Engineer: This site asks a binder to cover exposed hydrophobic side chains while accommodating the charged and polar groups on the loops around them. The target is a LysM domain/BON superfamily protein from Rhodococcus, possibly a single domain of it, and the binder is a helical minibinder of 83 residues.

Target sequence: MVAGETLSELARRWYGEAQLHPIISFPNRIADPDHVEVGRVLIRPGLNFRHTVVAGDTLRALAQHHYGNAEMFPIVAAADHIADPNKITVGQVLFFPDLTDF

Starting binder: STKFEKLLKEQEKKFYELIEESKKKAKSSKELLELAFESLMNYVEKFKKENANDKESIKFVQALFLIIMKDLLEALEEEEKNQ

Predicted complex (target, then binder):
């Protein structure tokens, strides 16, 4: 957290949308977003990593690469609103939620 | 179905049930967000206690919480634009 920066401004930088500041405050246990100390280390929930699908990609292989566990592919399907995990297309942009403990 | 496919289905259902309960109480979009975030965080904390030896499931459910709260925030923002 840098001086003069609000959680709304941080959400804009991290997620592109200032209204997403509750995604920061709740996992970080911040009751008052206007009273966050300068220099406080914040958990950044990882909602912005992206991958553009290329030929041969599968959700299982991508989950193995990013999480070390192919069986976690359903979280990628949930994040990207994929109804059939076997039907991804070349050029499709996928977001990978970070599995940060909080 | 795999473990995480089953986990996804079960936990999504519970999270959306909690959101629907919050909608019945909430008088505004702001109040809905506050009630929903509190209810879902309490549920996630309960899940962590009940499954303390299964760290992968805890991380999965925490990520799902973030996804669902992001989707709720975006849906409420979209409604505001359409007023």

Analyst: Every structure and every shift in binding here comes from computation, with nothing measured. Each mutant is made from, and compared with, the best design so far, which we call the parent.

Engineer: Does E38P, in helix 2, weaken or strengthen the binder's grip?

Analyst: It strengthens the predicted grip greatly, and this mutant becomes the parent. Binder Glu38 only grazes target Phe26, whereas proline rests against the ring, and binder Met41 now reaches it too. A nonpolar neighbour probably suits that aromatic surface better than a carboxylate does. The gain comes despite losing the salt bridge from binder Lys48 to target Asp101.

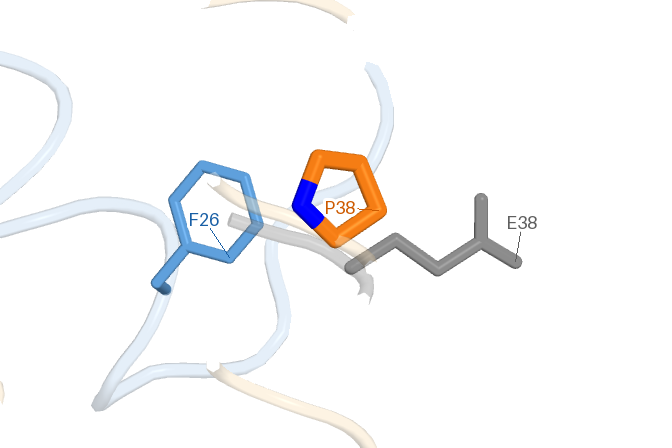
E38P beside target Phe26, with the old side chain gray, the new one orange and target residues blue. These views use one predicted model apiece and draw its polar contacts as dashes; only those that persist from model to model count as bonds in the text.

Engineer: Gain, loss or no change from L66G, in helix 3?

Analyst: A large predicted loss. Binder Leu66 lies against target Pro45 and Phe102, and with glycine no reliable binding arrangement emerges. Removing the side chain probably leaves a hydrophobic gap, and glycine may also loosen the helix.

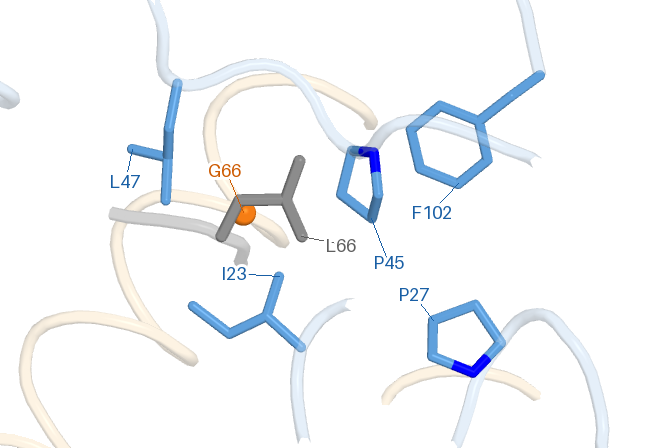
L66G with target Ile23, Pro27, Pro45, Leu47 and Phe102.

Engineer: Does Q62E, in helix 3, compromise binding relative to the parent?

Analyst: Yes, predicted binding suffers badly. Binder Gln62 hydrogen-bonds to target Asp101 and to the backbone of Thr100 and Phe102. Glutamate still touches Phe102 but makes none of those bonds, plausibly because it lacks the amide's donor group and brings negative charge near an aspartate.

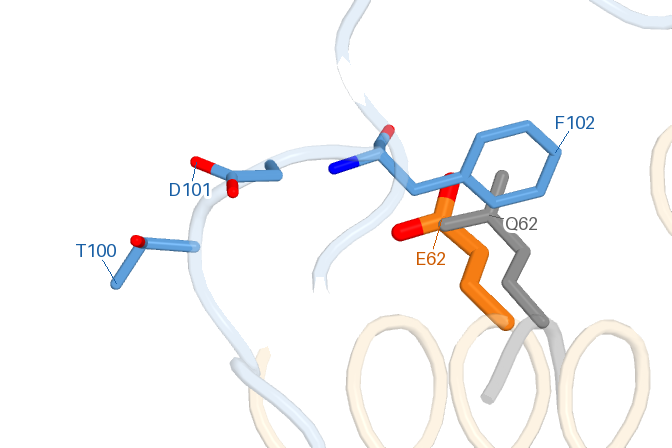
Q62E with target Thr100, Asp101 and Phe102.

Engineer: Is the P38S mutant going to bind the target worse?

Analyst: Yes, it is expected to bind far worse. Serine hardly reaches target Phe26, and binder Met41 and Phe65 lose that ring as well. Since both serine and glutamate fall short here, proline's nonpolar ring or its backbone constraint seems to matter beyond simply removing a charge.

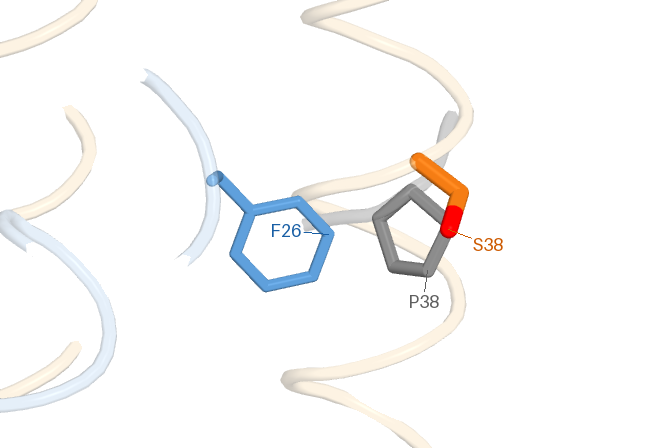
P38S beside target Phe26.

Engineer: With L73N, in helix 3, does the binder hold on as well as before?

Analyst: No, its modelled hold is much weaker. Binder Leu73 covers target Leu20 and Pro22, while asparagine keeps only Leu20, and binder Met69 also loses Pro22. A polar amide appears a poor match for this greasy patch.

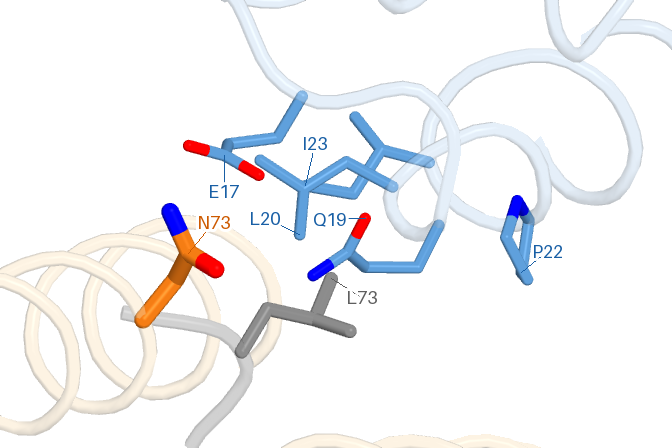
L73N with target Glu17, Gln19, Leu20, Pro22 and Ile23.

Engineer: Suppose I say that F65K, in helix 3, would impair recognition of the target. True?

Analyst: True, predicted recognition is severely impaired. Binder Phe65 touches target Phe26 and Phe102, whereas lysine finds no lasting partner. The salt bridge from binder Glu45 to target Arg29 also disappears. A flexible, charged chain apparently cannot replace a ring that joins these aromatic residues.

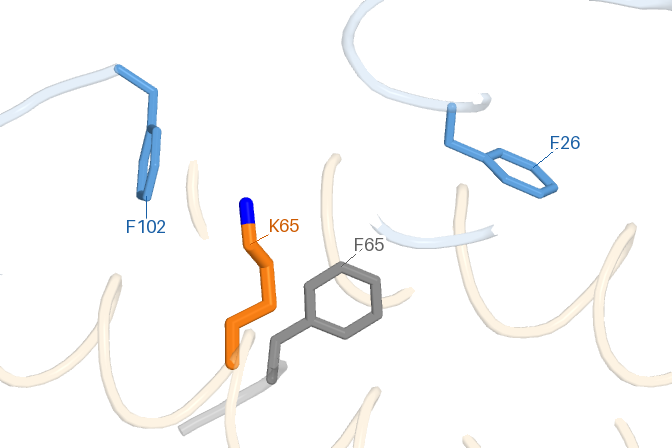
F65K with target Phe26 and Phe102.

Engineer: Does K70H, in helix 3, tighten or loosen the grip?

Analyst: It loosens the computed grip considerably. Binder Lys70 lies along target Leu20 and Ile23, which histidine only brushes. Lysine probably contributes through its long hydrocarbon stem, whose reach the shorter, stiffer histidine lacks.

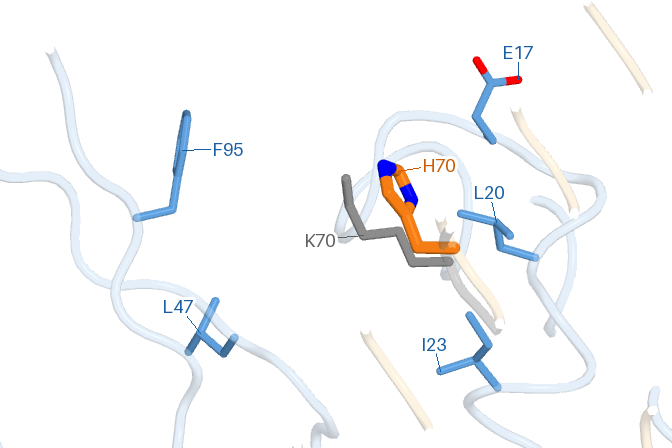
K70H with target Glu17, Leu20, Ile23, Leu47 and Phe95.

Engineer: Is L73F a gain, a loss or no change?

Analyst: A large loss in predicted binding. Phenylalanine keeps target Leu20 but trades Pro22 for the polar Glu17 and Gln19, while binder Met69 comes away from target Pro22 and Ile23. Hydrophobicity alone seems insufficient here without leucine's shape.

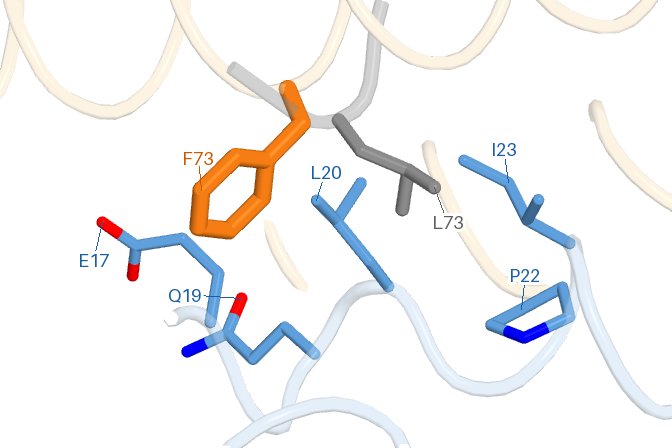
L73F with target Glu17, Gln19, Leu20, Pro22 and Ile23.

Engineer: Does M41A, in helix 2, compromise binding?

Analyst: Yes, heavily, according to the prediction. Binder Met41 spans target Phe26 and Phe102, but alanine reaches only Phe26. Binder Phe65 also loses Phe102, and binder Gln62 loses its bonds to target Thr100 and Asp101. Methionine's length may help hold the target's terminal loop against the binder.

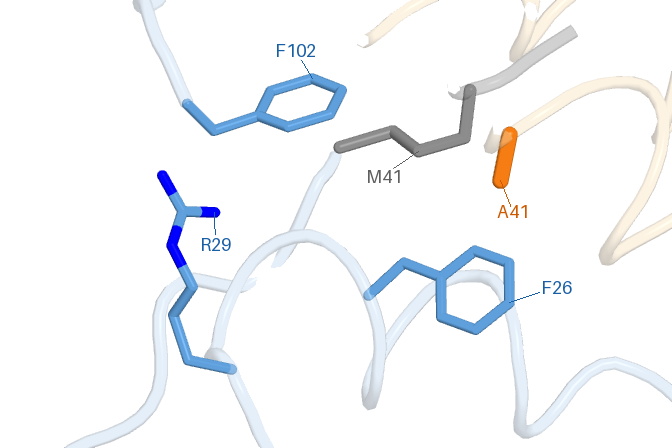
M41A with target Phe26, Arg29 and Phe102.

Engineer: Will K59I, early in helix 3, bind worse than the parent?

Analyst: Yes, much worse in the prediction. Binder Lys59 rests on target Leu99, whereas isoleucine meets target Met72 instead. The hydrogen bond from binder Lys48 to the backbone of target Phe102 goes too. Giving up the hold on this terminal loop may cost more than the new contact returns.

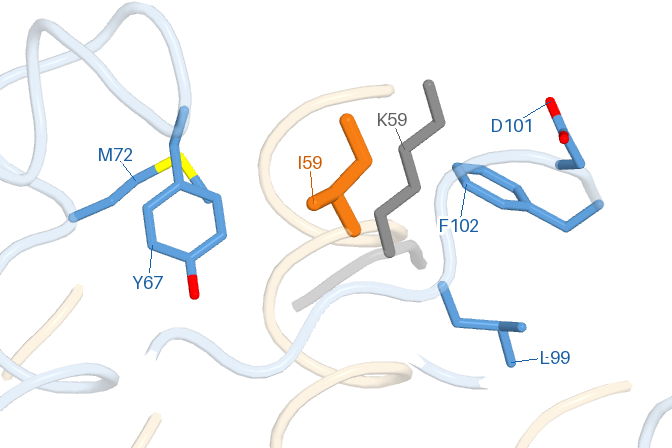
K59I with target Tyr67, Met72, Leu99, Asp101 and Phe102.

Engineer: Does the Q62L mutant still hold the target as well?

Analyst: No, it is predicted to hold far less well. Leucine touches target Phe26 and Phe102 but cannot make glutamine's side-chain hydrogen bonds. The binder shifts, and its Phe37 and Pro38 leave target Phe26. Those polar bonds may help set the position of the whole interface.

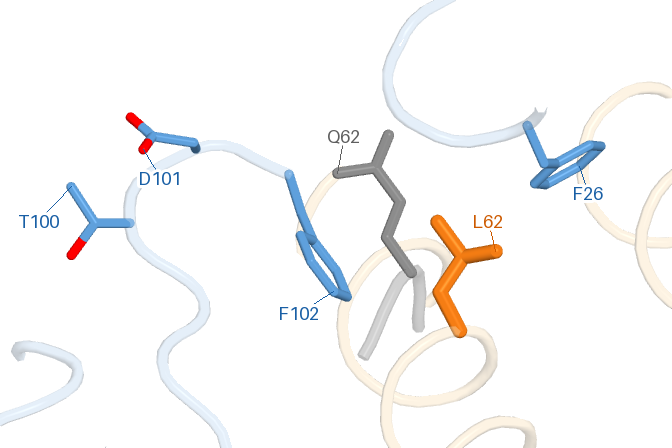
Q62L with target Phe26, Thr100, Asp101 and Phe102.

Engineer: True or false: F4I, in helix 1, would impair recognition.

Analyst: True, computed recognition drops sharply. Binder Phe4 covers target Glu71, Met72 and Pro74, and isoleucine retains only Pro74. Binder Glu56 also loses target Asn69 and Met72. New contacts elsewhere on helix 1 apparently cannot make up for the broad ring.

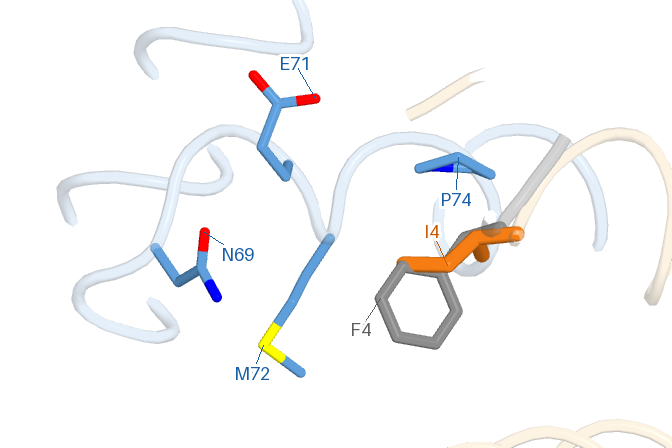
F4I with target Asn69, Glu71, Met72 and Pro74.

Engineer: Does L66E strengthen or weaken the grip?

Analyst: It weakens the predicted grip greatly. As with glycine, the binder has no dependable placement, so there are no new contacts to interpret. Putting a carboxylate where leucine meets target Pro45 and Phe102 would probably strip water from a charge without compensation.

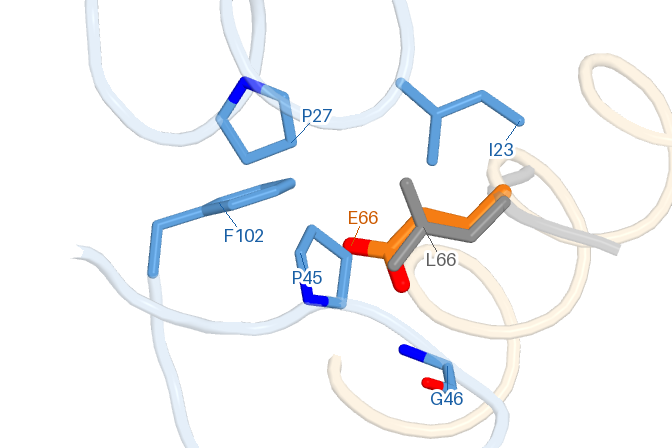
L66E with target Ile23, Pro27, Pro45, Gly46 and Phe102.

Engineer: Gain, loss or no change from L73Y?

Analyst: A large computed loss. Tyrosine keeps target Leu20 and adds a hydrogen bond to target Glu17, but both it and binder Met69 miss target Pro22. Asparagine and phenylalanine share that defect, suggesting that covering Pro22 is worth more than an added polar bond.

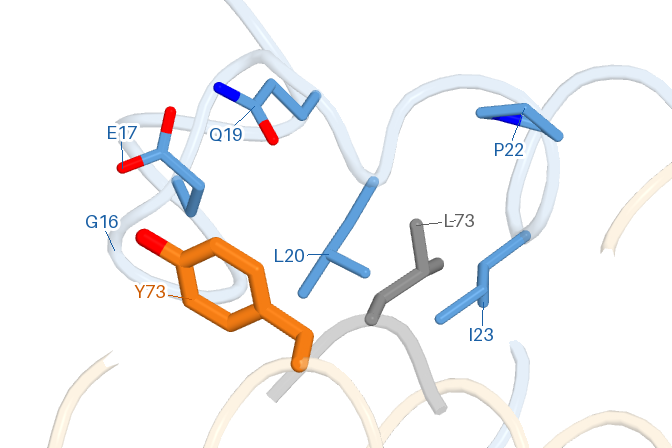
L73Y with target Glu17, Gln19, Leu20, Pro22 and Ile23.

Engineer: Does E56D, in helix 3, compromise binding compared with the parent?

Analyst: Yes, predicted binding is plainly weaker. Aspartate keeps both the hydrogen bond to target Asn69 and the contact with target Met72. Binder Gln62 loses its bond to target Thr100, but the local contacts do not explain the decline.

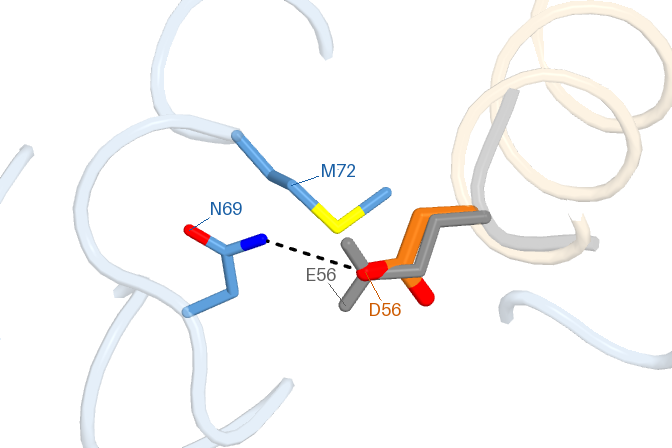
E56D with target Asn69 and Met72.

Engineer: Is F37K, in helix 2, going to bind worse?

Analyst: Yes, it is expected to be far worse. Binder Phe37 sits against target Pro22 and Phe26, and lysine exchanges both for a hydrogen bond to target Ser25. Binder Pro38 loses Phe26 as well. The bond probably cannot repay the lost nonpolar burial.

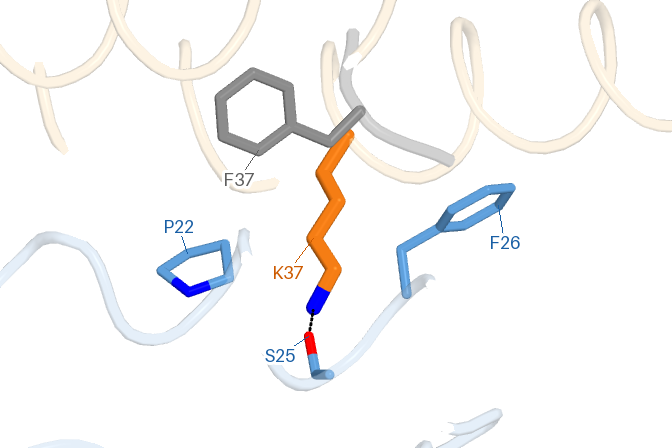
F37K with target Pro22, Ser25 and Phe26.

Engineer: Does Q62N hold onto the target as well as the parent does?

Analyst: Yes, about as well in the prediction, and the parent keeps glutamine. Asparagine retains the bond to the backbone of target Thr100 and still touches Phe102, though it drops the bonds to Asp101 and Phe102. Set beside glutamate and leucine, this suggests that a neutral amide bonding to the loop matters more than its exact partners.

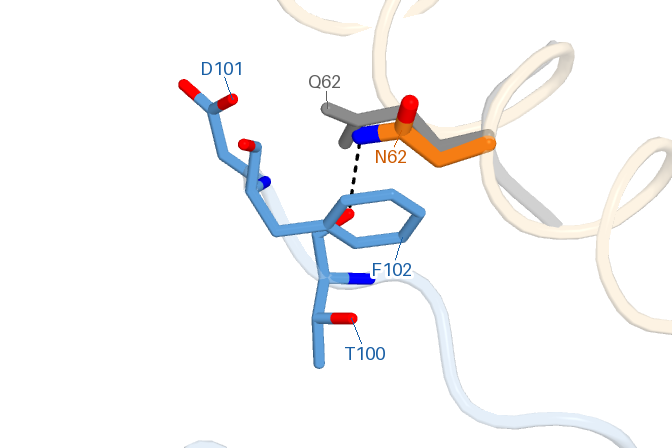
Q62N with target Thr100, Asp101 and Phe102.

Engineer: I67Y, in helix 3, would impair recognition. Is that true?

Analyst: True, modelled recognition is much poorer. Binder Ile67 fits against target Ile75, Ala79 and Pro97. Tyrosine keeps Ile75 and Ala79 but swaps Pro97 for Ala78. Its long, polar-tipped ring may fit poorly where a compact branched chain sits comfortably.

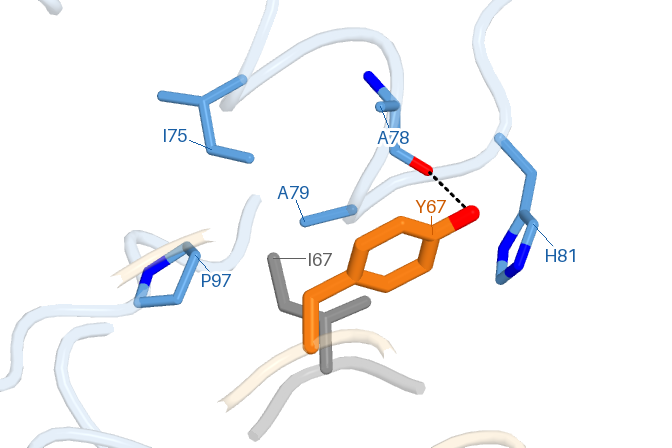
I67Y with target Ile75, Ala78, Ala79, His81 and Pro97.

Engineer: Does K59P weaken or strengthen the binder's grip?

Analyst: It strengthens the predicted grip, and this mutant becomes the parent. Unlike isoleucine, proline preserves the contact with target Leu99. Binder Lys48 regains its salt bridge to target Asp101, although binder Gln62 loses its bond to target Thr100. Proline is often tolerated near the start of a helix and may steady the backbone here, but that is an inference.

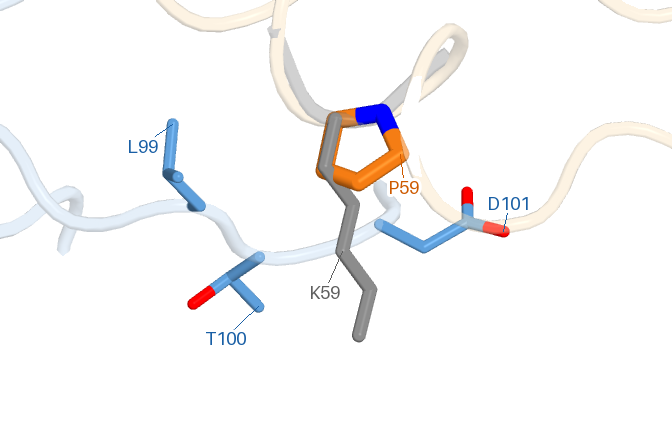
K59P with target Leu99, Thr100 and Asp101.

Engineer: Which design is best overall?

Analyst: The E38P/K59P mutant, which is predicted to bind far better than the starting design and has a confidently modelled interface.

Final binder: STKFEKLLKEQEKKFYELIEESKKKAKSSKELLELAFPSLMNYVEKFKKENANDKESIPFVQALFLIIMKDLLEALEEEEKNQ

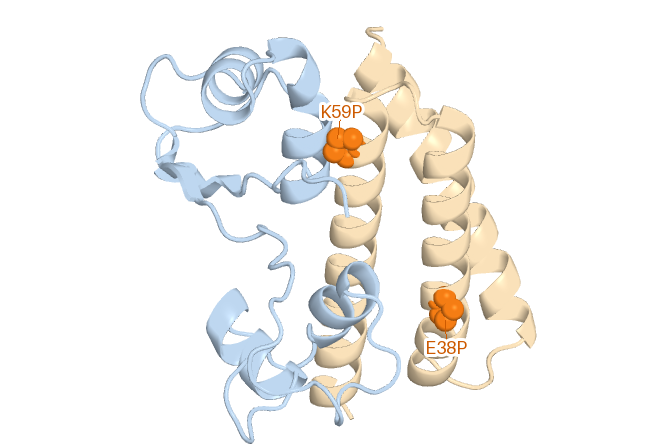
The whole final complex, with the target pale blue, the binder pale orange and the E38P/K59P side chains as orange spheres.

Engineer: What does this target want from a binder?

Analyst: The predictions favor closely fitted nonpolar side chains. Around target Phe26 and Phe102, that means aromatic rings at binder positions 37 and 65, proline at 38, a long methionine at 41 and leucine at 66. The target's Leu20, Pro22 and Ile23 patch favors binder Leu73 and the stem of Lys70. Along the target helix bearing Met72 and Ile75, the preference is for the binder's broad Phe4 and compact Ile67.

At the target's terminal loop, they favor a neutral amide at binder position 62, either glutamine or asparagine, and proline at 59 against target Leu99. Glutamate is preferred to aspartate at binder position 56, for unclear reasons.

They argue against shrinking the hydrophobic anchors, placing charge at binder positions 37, 62, 65 or 66, and putting aromatic rings at 67 or 73. They also disfavor trading a fitted nonpolar contact, particularly with target Pro22, for a new hydrogen bond.